A minibinder for cytosolic 5'-nucleotidase 1A-like

The target is cytosolic 5'-nucleotidase 1A-like from Ovalentaria.

Target sequence: LRVAFDGDAVLFSNESERVFKRGLQAFLEHEEEKVKDPMNQGLFKTFLEVLERLKKKLKDPNDPYKKCPIRTYLVTSRDGGCGGYRAFNTLRMWGLRVDEAVFLGGSKKGPTLEKIRPHIFFDDQQSHVEAALKVGTVACHVPISSE

Starting binder sequence: SRPARVAANDRLLRLFFRALVEKLRAEIERFAFTAYVGGERVPVRPADGDAASIERDLRQLERQYRRFRRHVLAHL

Predicted starting complex, target first:
């Protein structure tokens, strides 16, 4: 079972996405200033918590024949700079992890999703969901709390 | 239209999440550890997860799905 998540507005709050509406430079400055501050949780943080508990219960590090039936992925438009560091640091401070993370730096998610082939993908942006569907990935749109 | 698109998305999500949780239960039940003791295969239980503990977490996945579904419907 492969489960893929967007970061902002999915695992994390939409705070940084709101900053991005003022432009890329505003976002980069915000993330540099906040680099050591964890983000607030998004709707799917608690879902990832349950998946990670299950993964730990199913893992046997002393049995080389054991296979974990669950893999988790972060697929984010953040790059590997302060924004990417903040995303990883937030997960670490929550005591959570993903099995693989892809920091796309604004590149399209479709090719990455086509390579990963997740069973389900969660993203708050309808265009990302549509791109995932075009490459045969089941994707769920996560509405953002607005107003 | 947005309302029709949201309604179709909700139906797909409901069916997919139920199928996903059911598939995960089946995979966990089939997921077994094997060890060799004296050259013989011996089945071993999953690590610190007993069946009740794993079942509680599967029920929590269903609760997270219901929470997500309520969120989607509230944004119609």
């Amino acid at each position: 079972l492969r489960v893929a998540f967007d970061g902002d507005a999915v695992l994390f709050s939409n705070e940084s996405e709101r900053v991005f509406k003022r432009g890329l430079q505003a976002f980069l400055e915000h993330e540099e200033e906040k680099v050591k501050d964890p983000m607030n949780q998004g709707l799917f943080k608690t879902f990832l918590e349950v998946l990670e508990r299950l993964k730990k219960k199913l893992k046997d590090p002393n049995d080389p024949y054991k296979k974990c039936p669950i893999r988790t992925y972060l697929v984010t438009s953040r790059d590997g700079g302060c924004g990417g560091y903040r995303a990883f640091n937030t997960l670490r401070m929550w005591g959570l992890r993903v099995d693989e993370a892809v920091f796309l730096g604004g590149s399209k998610k479709g090719p990455t999703l086509e390579k990963i082939r997740p069973h389900i993908f969660f993203d708050d942006q309808q265009s990302h969901v549509e791109a995932a569907l075009k490459v045969g990935t089941v994707a769920c749109h996560v509405p953002i709390s607005s107003e | 239209s947005r309302p029709a698109r949201v309604a179709a998305n909700d139906r797909l999500l409901r069916l997919f999440f139920r199928a996903l949780v059911e598939k995960l239960r089946a995979e966990i039940e089939r997921f077994a550890f094997t060890a060799y003791v004296g050259g013989e295969r011996v089945p071993v239980r999953p690590a610190d997860g007993d069946a009740a503990s794993i079942e509680r977490d599967l029920r929590q996945l269903e609760r997270q799905y219901r929470r997500f579904r309520r969120h989607v419907l509230a944004h119609l």

All structures and binding effects here are computed predictions, not experimental measurements.

1. Gln64→Glu and Phe68→Glu, in the binder's second helix, are predicted to weaken binding relative to the starting design, which remains the incumbent, or best so far. Gln64 originally hydrogen-bonds to target Thr46, while Phe68 lies against target Leu43, Phe44 and Val142. The new design has no reliable placement, perhaps because carboxylates are costly to bury on so nonpolar a surface.

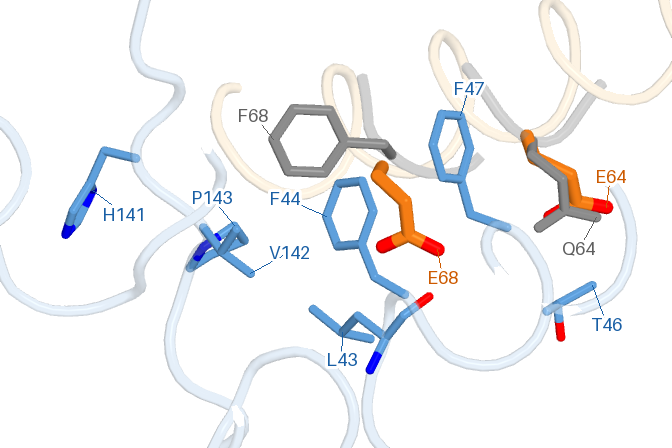
Phe68→Glu and Gln64→Glu near target Leu43, Phe44 and Thr46, with old side chains gray, new ones orange and target residues blue. Throughout, dashed lines are the polar contacts of just the one model drawn; the text counts only contacts that most of the models share.

2. Phe16→Met, Leu24→Phe and Gln64→Arg are predicted to weaken binding greatly. In the incumbent's first helix, Phe16 meets target Ile120, and Leu24 meets target Leu1 and Ile70. Both swaps there keep nonpolar character but alter shape, while arginine adds charge. The resulting complex is too uncertain to show which matters.

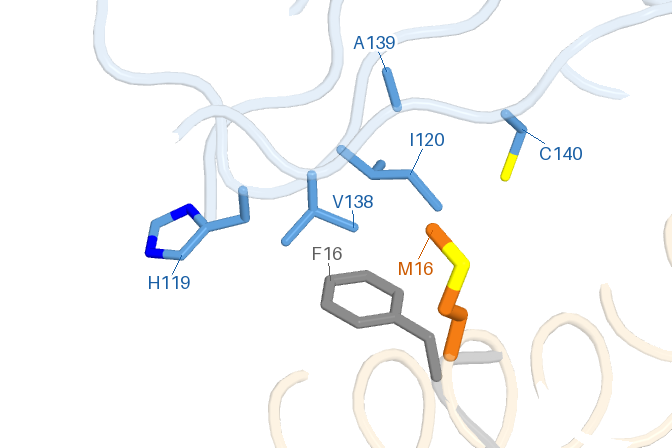
Phe16→Met beside target His119, Ile120 and Val138.

3. Together, Leu20→Pro, Ala47→Val and Ile54→Val are predicted to weaken binding. Leu20 normally touches target Leu1 and Ile54 touches target Lys57, whereas loop residue Ala47 has no regular partner. No dependable complex emerges. Proline is a plausible culprit, since it interrupts a helix's backbone hydrogen bonds.

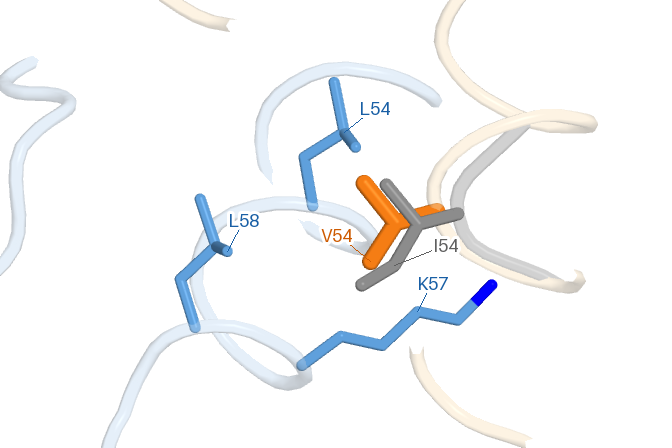
Ile54→Val with target Leu54, Lys57 and Leu58.

4. Tyr65→Phe and His75→Asn are predicted to strengthen binding greatly, and both enter the incumbent. Tyr65 has no lasting target contact, but Phe65 settles against target Phe47; losing the hydroxyl probably suits this nonpolar setting. Near the end of the second helix, Asn75 keeps histidine's contact with target Pro143 but not Ser145. Neither swap is tested alone, so the credit belongs to the pair.

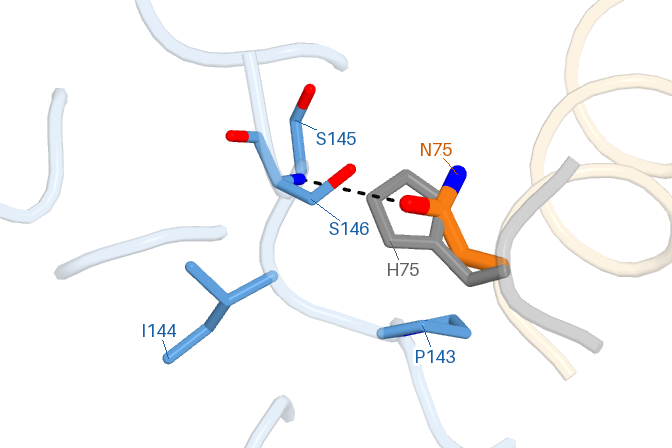
His75→Asn near target Pro143 and Ser145.

5. Asn75→Ile alone is predicted to weaken binding sharply. The residue leaves target Pro143 for Leu133 and forms a backbone hydrogen bond with target Ala139, while binder Arg67 loses its hold on target Leu43. A nonpolar side chain here may draw the helix end into a poorer arrangement.

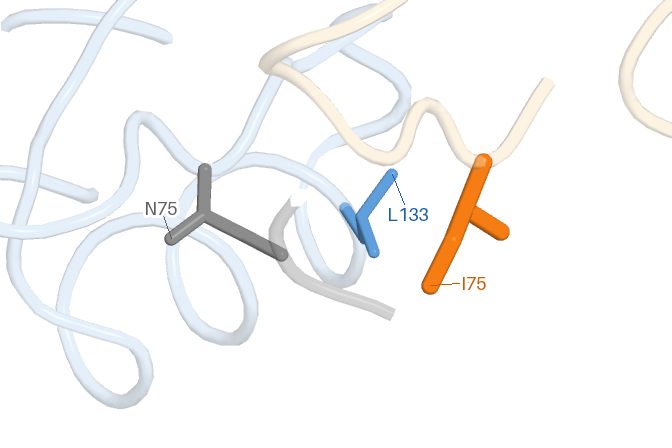
Asn75→Ile beside target Leu133, with the old binder overlaid on the new pose.

6. Phe31→Ile is predicted to weaken binding. Late in the first helix, the ring spans target Leu58, Lys67 and Pro69, whereas isoleucine reaches only Pro69. Binder Glu27 also loses a hydrogen bond to the backbone of target Leu1. Reach appears to matter here as well as hydrophobicity.

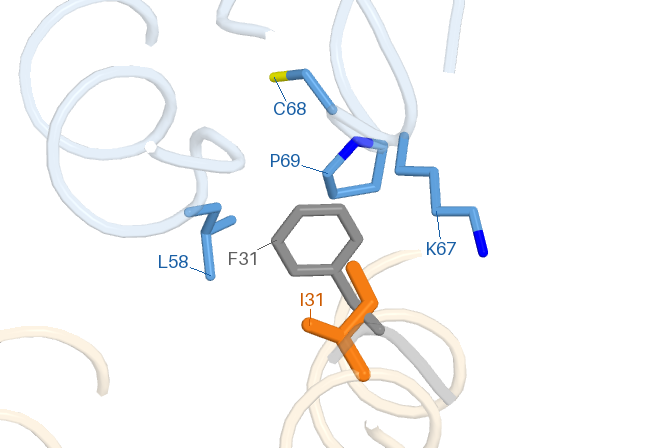
Phe31→Ile among target Leu58, Lys67 and Pro69.

7. Lys23→Thr is predicted to strengthen binding and is carried forward. Lysine rests against target His119; threonine instead meets target Pro69 and Ile70 as the binder shifts. Binder Leu12 gains target Val138, and Leu13 gains target Phe122 and Cys140, although binder Phe17 and Leu20 leave target Ile120. The shorter side chain seems to let the first helix seat better.

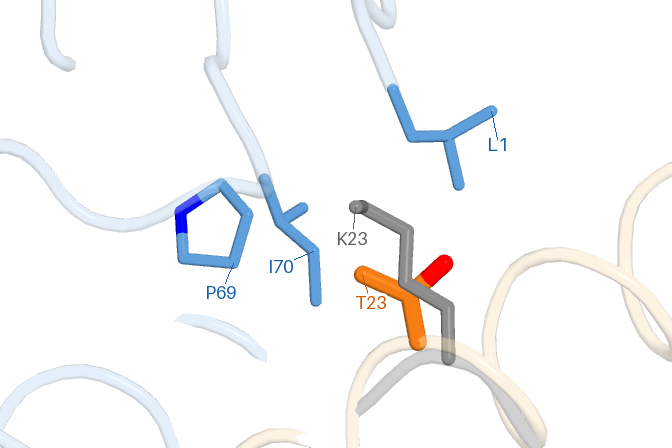
Lys23→Thr with target Leu1, Pro69 and Ile70, the old binder overlaid on the new pose.

8. With Glu27→Ala and Phe68→Leu, predicted binding is essentially unchanged, and the incumbent stays. Alanine gives up a salt bridge to target Lys66. Leucine retains target Leu43 and Phe44 and trades Phe122 and Val142 for Phe47. Unless the effects offset each other, neither the bridge nor the ring appears essential.

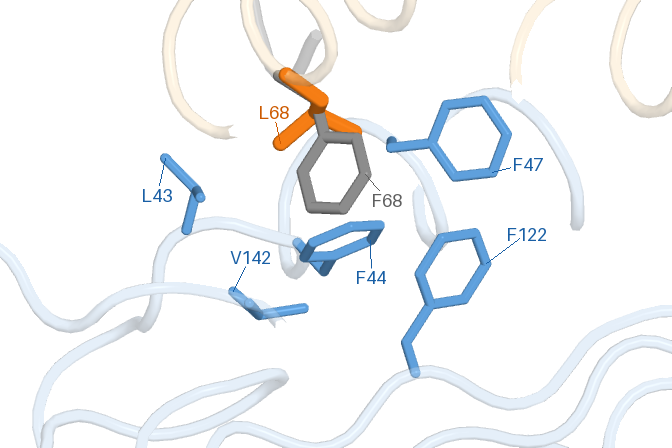
Phe68→Leu among target Leu43, Phe44, Phe47, Phe122 and Val142.

9. Leu61→Met and Gln64→Ala are predicted to weaken binding severely. Leu61 nests among Phe47, Val50, Leu51 and Leu54 on a target helix, and Gln64 engages target Thr46 and Phe47. The design cannot be placed reliably. Flexible methionine may fit less snugly than branched leucine, and alanine cannot supply the side-chain hydrogen bond.

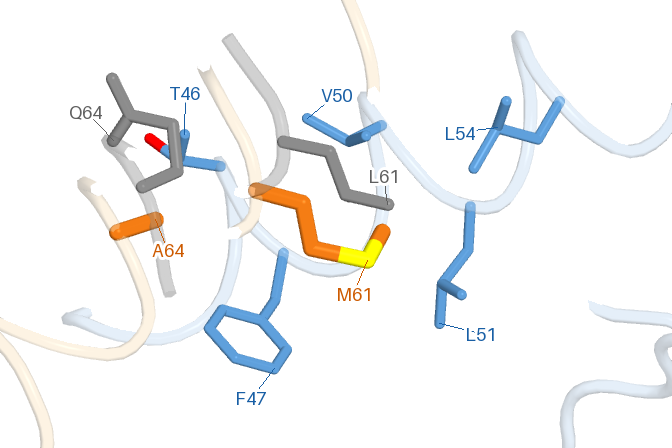
Leu61→Met and Gln64→Ala facing target Thr46, Phe47, Val50 and Leu54.

10. The combination of Asn9→Tyr, Asp48→Trp and His71→Tyr is predicted to weaken binding greatly. Neither Tyr9 nor Trp48 finds a consistent partner, though Tyr71 hydrogen-bonds to the target backbone at Pro143 and Ser145. The binder shifts, and its Leu12 and Leu13 lose target Val138, Phe122 and Cys140, which probably outweighs any local gain.

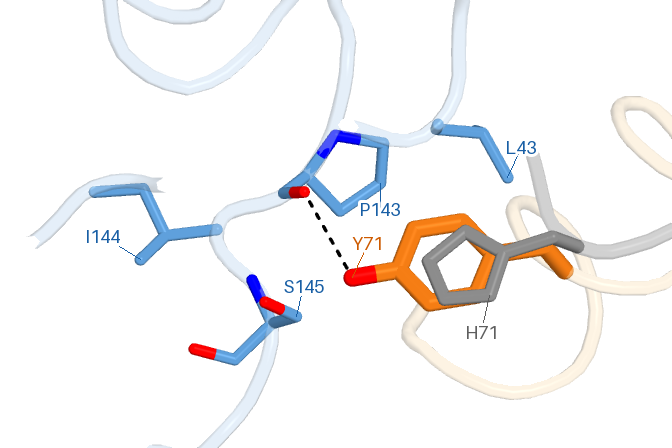
His71→Tyr near target Leu43, Pro143 and Ser145.

11. Ile54→Phe with Asp57→Tyr is predicted to weaken binding drastically. Binder Asp57 forms salt bridges with target Arg53 and Lys57, and binder Ile54 leans on that same lysine. The new geometry is uncertain, but losing the complementary charge while adding bulky rings is a reasonable explanation.

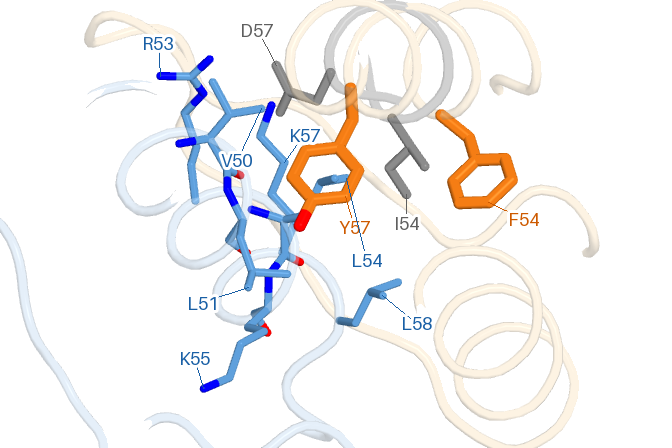
Asp57→Tyr and Ile54→Phe near target Arg53, Leu54 and Lys57, with the variant overlaid on the incumbent's pose.

12. Phe16→Ile and Ile54→Glu are predicted to weaken binding greatly. Phe16 contacts target Val3, Phe47, Ile120 and Phe122, but isoleucine merely grazes Ile120. Glu54 only brushes target Lys57 despite the opposite charge. The binder moves and loses packing through Leu12 and Leu13, suggesting damage beyond the swapped sites.

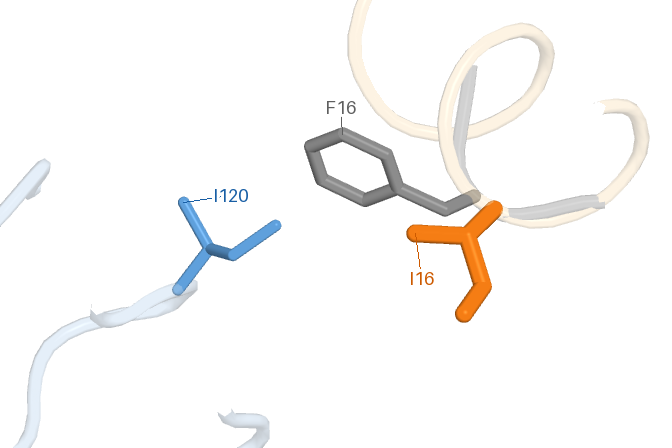
Phe16→Ile beside target Ile120, with the old binder overlaid on the new pose.

13. Leu12→Ala, Phe68→Trp and Val72→Ser are jointly predicted to weaken binding by a wide margin. Ala12 and Ser72 scarcely reach their predecessors' partners, target Val138 and Pro143. Trp68 keeps target Leu43 and Phe44, but binder Phe17 and Leu20 lose target Phe47. Either reduced nonpolar surface or tryptophan's bulk could be responsible.

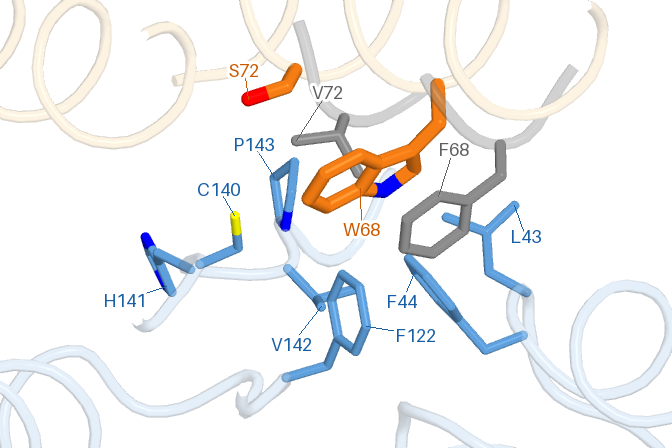
Phe68→Trp and Val72→Ser with target Leu43, Phe44, Cys140 and Pro143.

14. On its own, Phe16→Asn is predicted to weaken binding greatly. Asparagine touches target Val138 instead of the cluster around Val3 and Ile120, and in the shifted complex binder Leu12, Leu13 and Leu20 each lose packing. A large nonpolar residue here apparently helps position the first helix.

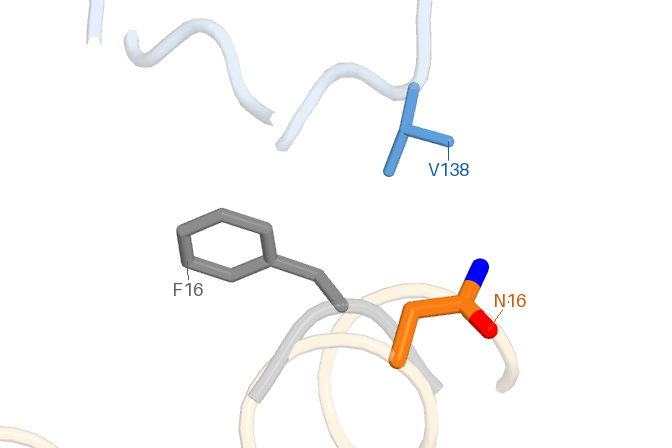
Phe16→Asn beside target Val138, with the old binder overlaid on the new pose.

15. Leu12→Phe, Pro46→Tyr and Asp57→Glu are predicted to weaken binding sharply. Phe12 loses leucine's contact with target Val138, and binder position 46 remains unengaged. Glu57 keeps the salt bridge to target Arg53 but not to Lys57, and the binder shifts. The acid's length may matter, although this design does not isolate it.

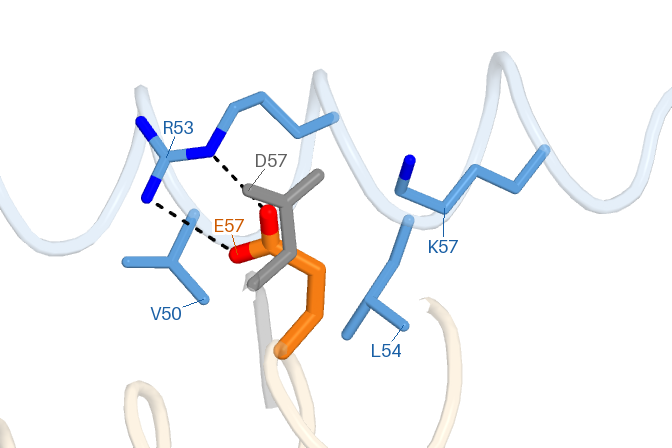
Asp57→Glu facing target Arg53, Leu54 and Lys57.

16. Thr34→Arg, Phe68→Asn and Val72→Ile are predicted to strengthen binding, and all three join the incumbent. Arg34 gives a previously unengaged loop position a salt bridge to target Asp60. Asn68 relinquishes target Phe122 and Val142 but stays against Leu43 and Phe44, hydrogen-bonding to the Leu43 backbone. Ile72 keeps target Pro143 and adds Leu43, Phe44 and Cys140, possibly compensating for the missing ring. The separate contributions are unresolved.

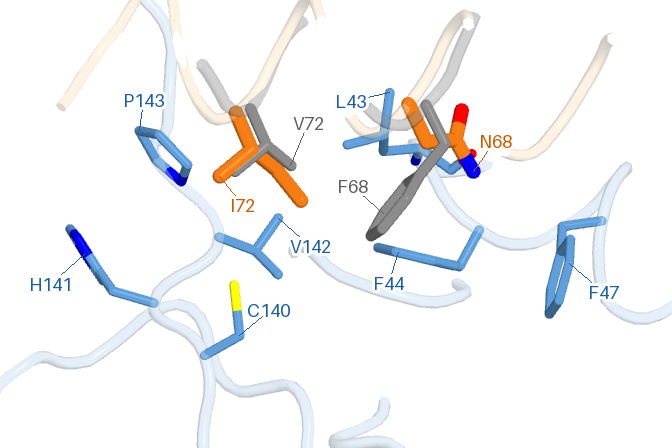
Val72→Ile and Phe68→Asn among target Leu43, Phe44, Cys140 and Pro143.

17. Leu15→Ala, Val44→Asp and His71→Glu leave predicted binding about level and are not kept. Binder positions 15 and 44 have no persistent target contact before or after, and Glu71 touches target Leu43 as histidine does. The tolerance probably reflects how little the interface changes.

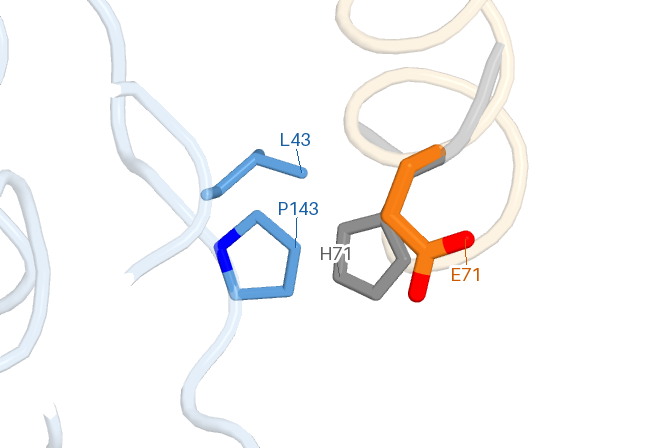
His71→Glu near target Leu43 and Pro143.

18. Leu20→Tyr is predicted to weaken binding severely. Leucine fits among target Leu1, Phe47 and Ile70; tyrosine keeps only Leu1 of these and meets His119. Binder Leu13, Phe16 and Phe17 also lose contacts, as though the longer, polar-tipped ring cannot fit without disturbing its neighbours.

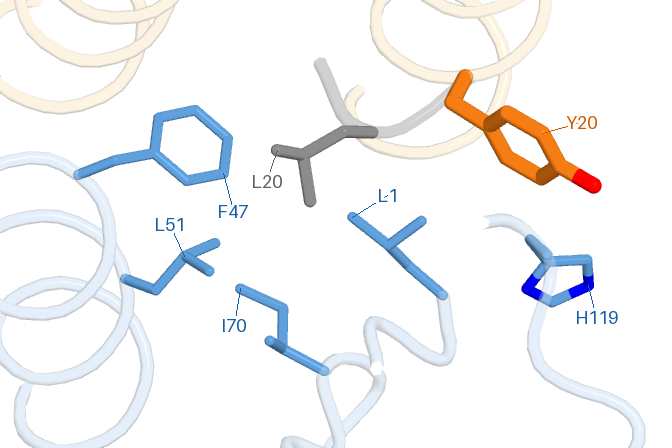
Leu20→Tyr with target Leu1, Phe47, Ile70 and His119.

19. Leu24→Gln and Asp57→Gln are predicted to weaken binding greatly. The binder adopts a different orientation, with Gln24 against target Phe44 instead of Ile70 and Gln57 lacking a stable partner. Removing a nonpolar contact from one helix and the salt bridges from the other may leave too little to hold the earlier arrangement.

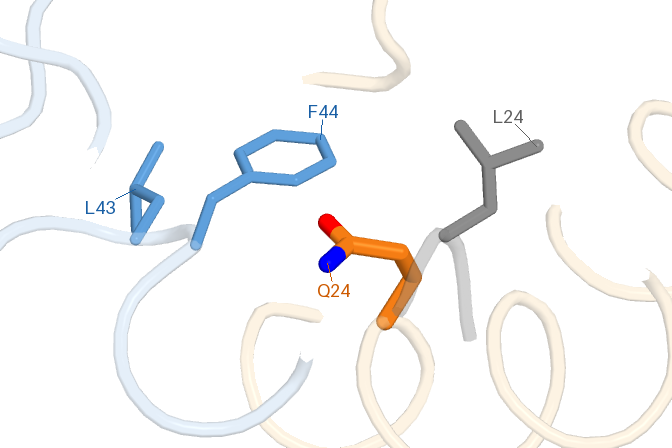
Leu24→Gln near target Leu43 and Phe44, with the old binder overlaid on the new pose.

The best overall is design 16, predicted to bind far more strongly than the start. It carries Lys23→Thr, Thr34→Arg, Tyr65→Phe, Phe68→Asn, Val72→Ile and His75→Asn.

Final binder sequence: SRPARVAANDRLLRLFFRALVETLRAEIERFAFRAYVGGERVPVRPADGDAASIERDLRQLERQFRRNRRHILANL

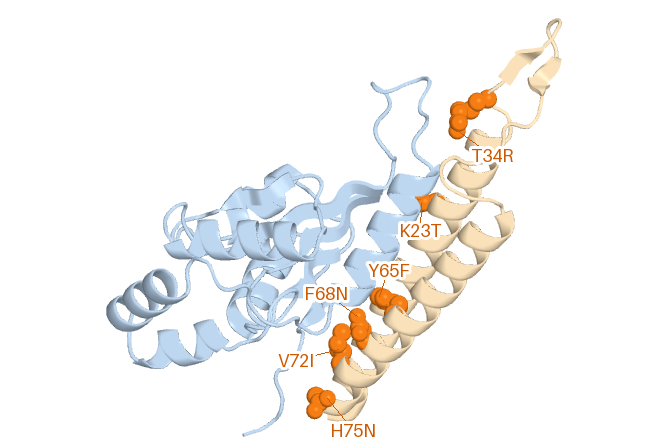
The final complex, with the target pale blue, the binder pale orange and side chains that differ from the start as orange spheres.

The predictions favor two helices with closely fitted nonpolar faces. On the binder's first helix, single swaps support phenylalanine at 16 against target Val3 and Ile120, leucine at 20 against target Phe47 and Ile70, compact threonine at 23, and phenylalanine at 31 against target Leu58. Binder Leu12, Leu13 and Leu24 extend this face. On the second helix, where the evidence comes mostly from combined swaps, they favor Leu61 and Phe65 around target Phe47, with Ile72 and the hydrogen-bonding Asn68 beside target Leu43 and Phe44.

Charges are favored where they have partners: binder Asp57 with target Arg53 and Lys57, and perhaps binder Arg34 with target Asp60. Binder positions 15, 44 and 71 appear to tolerate some change. The predictions argue against a small polar residue at 16, tyrosine or probably proline at 20, and isoleucine at 31 or 75. More generally, they disfavor swaps that gain a local contact while unseating the first helix from the target's nonpolar strands.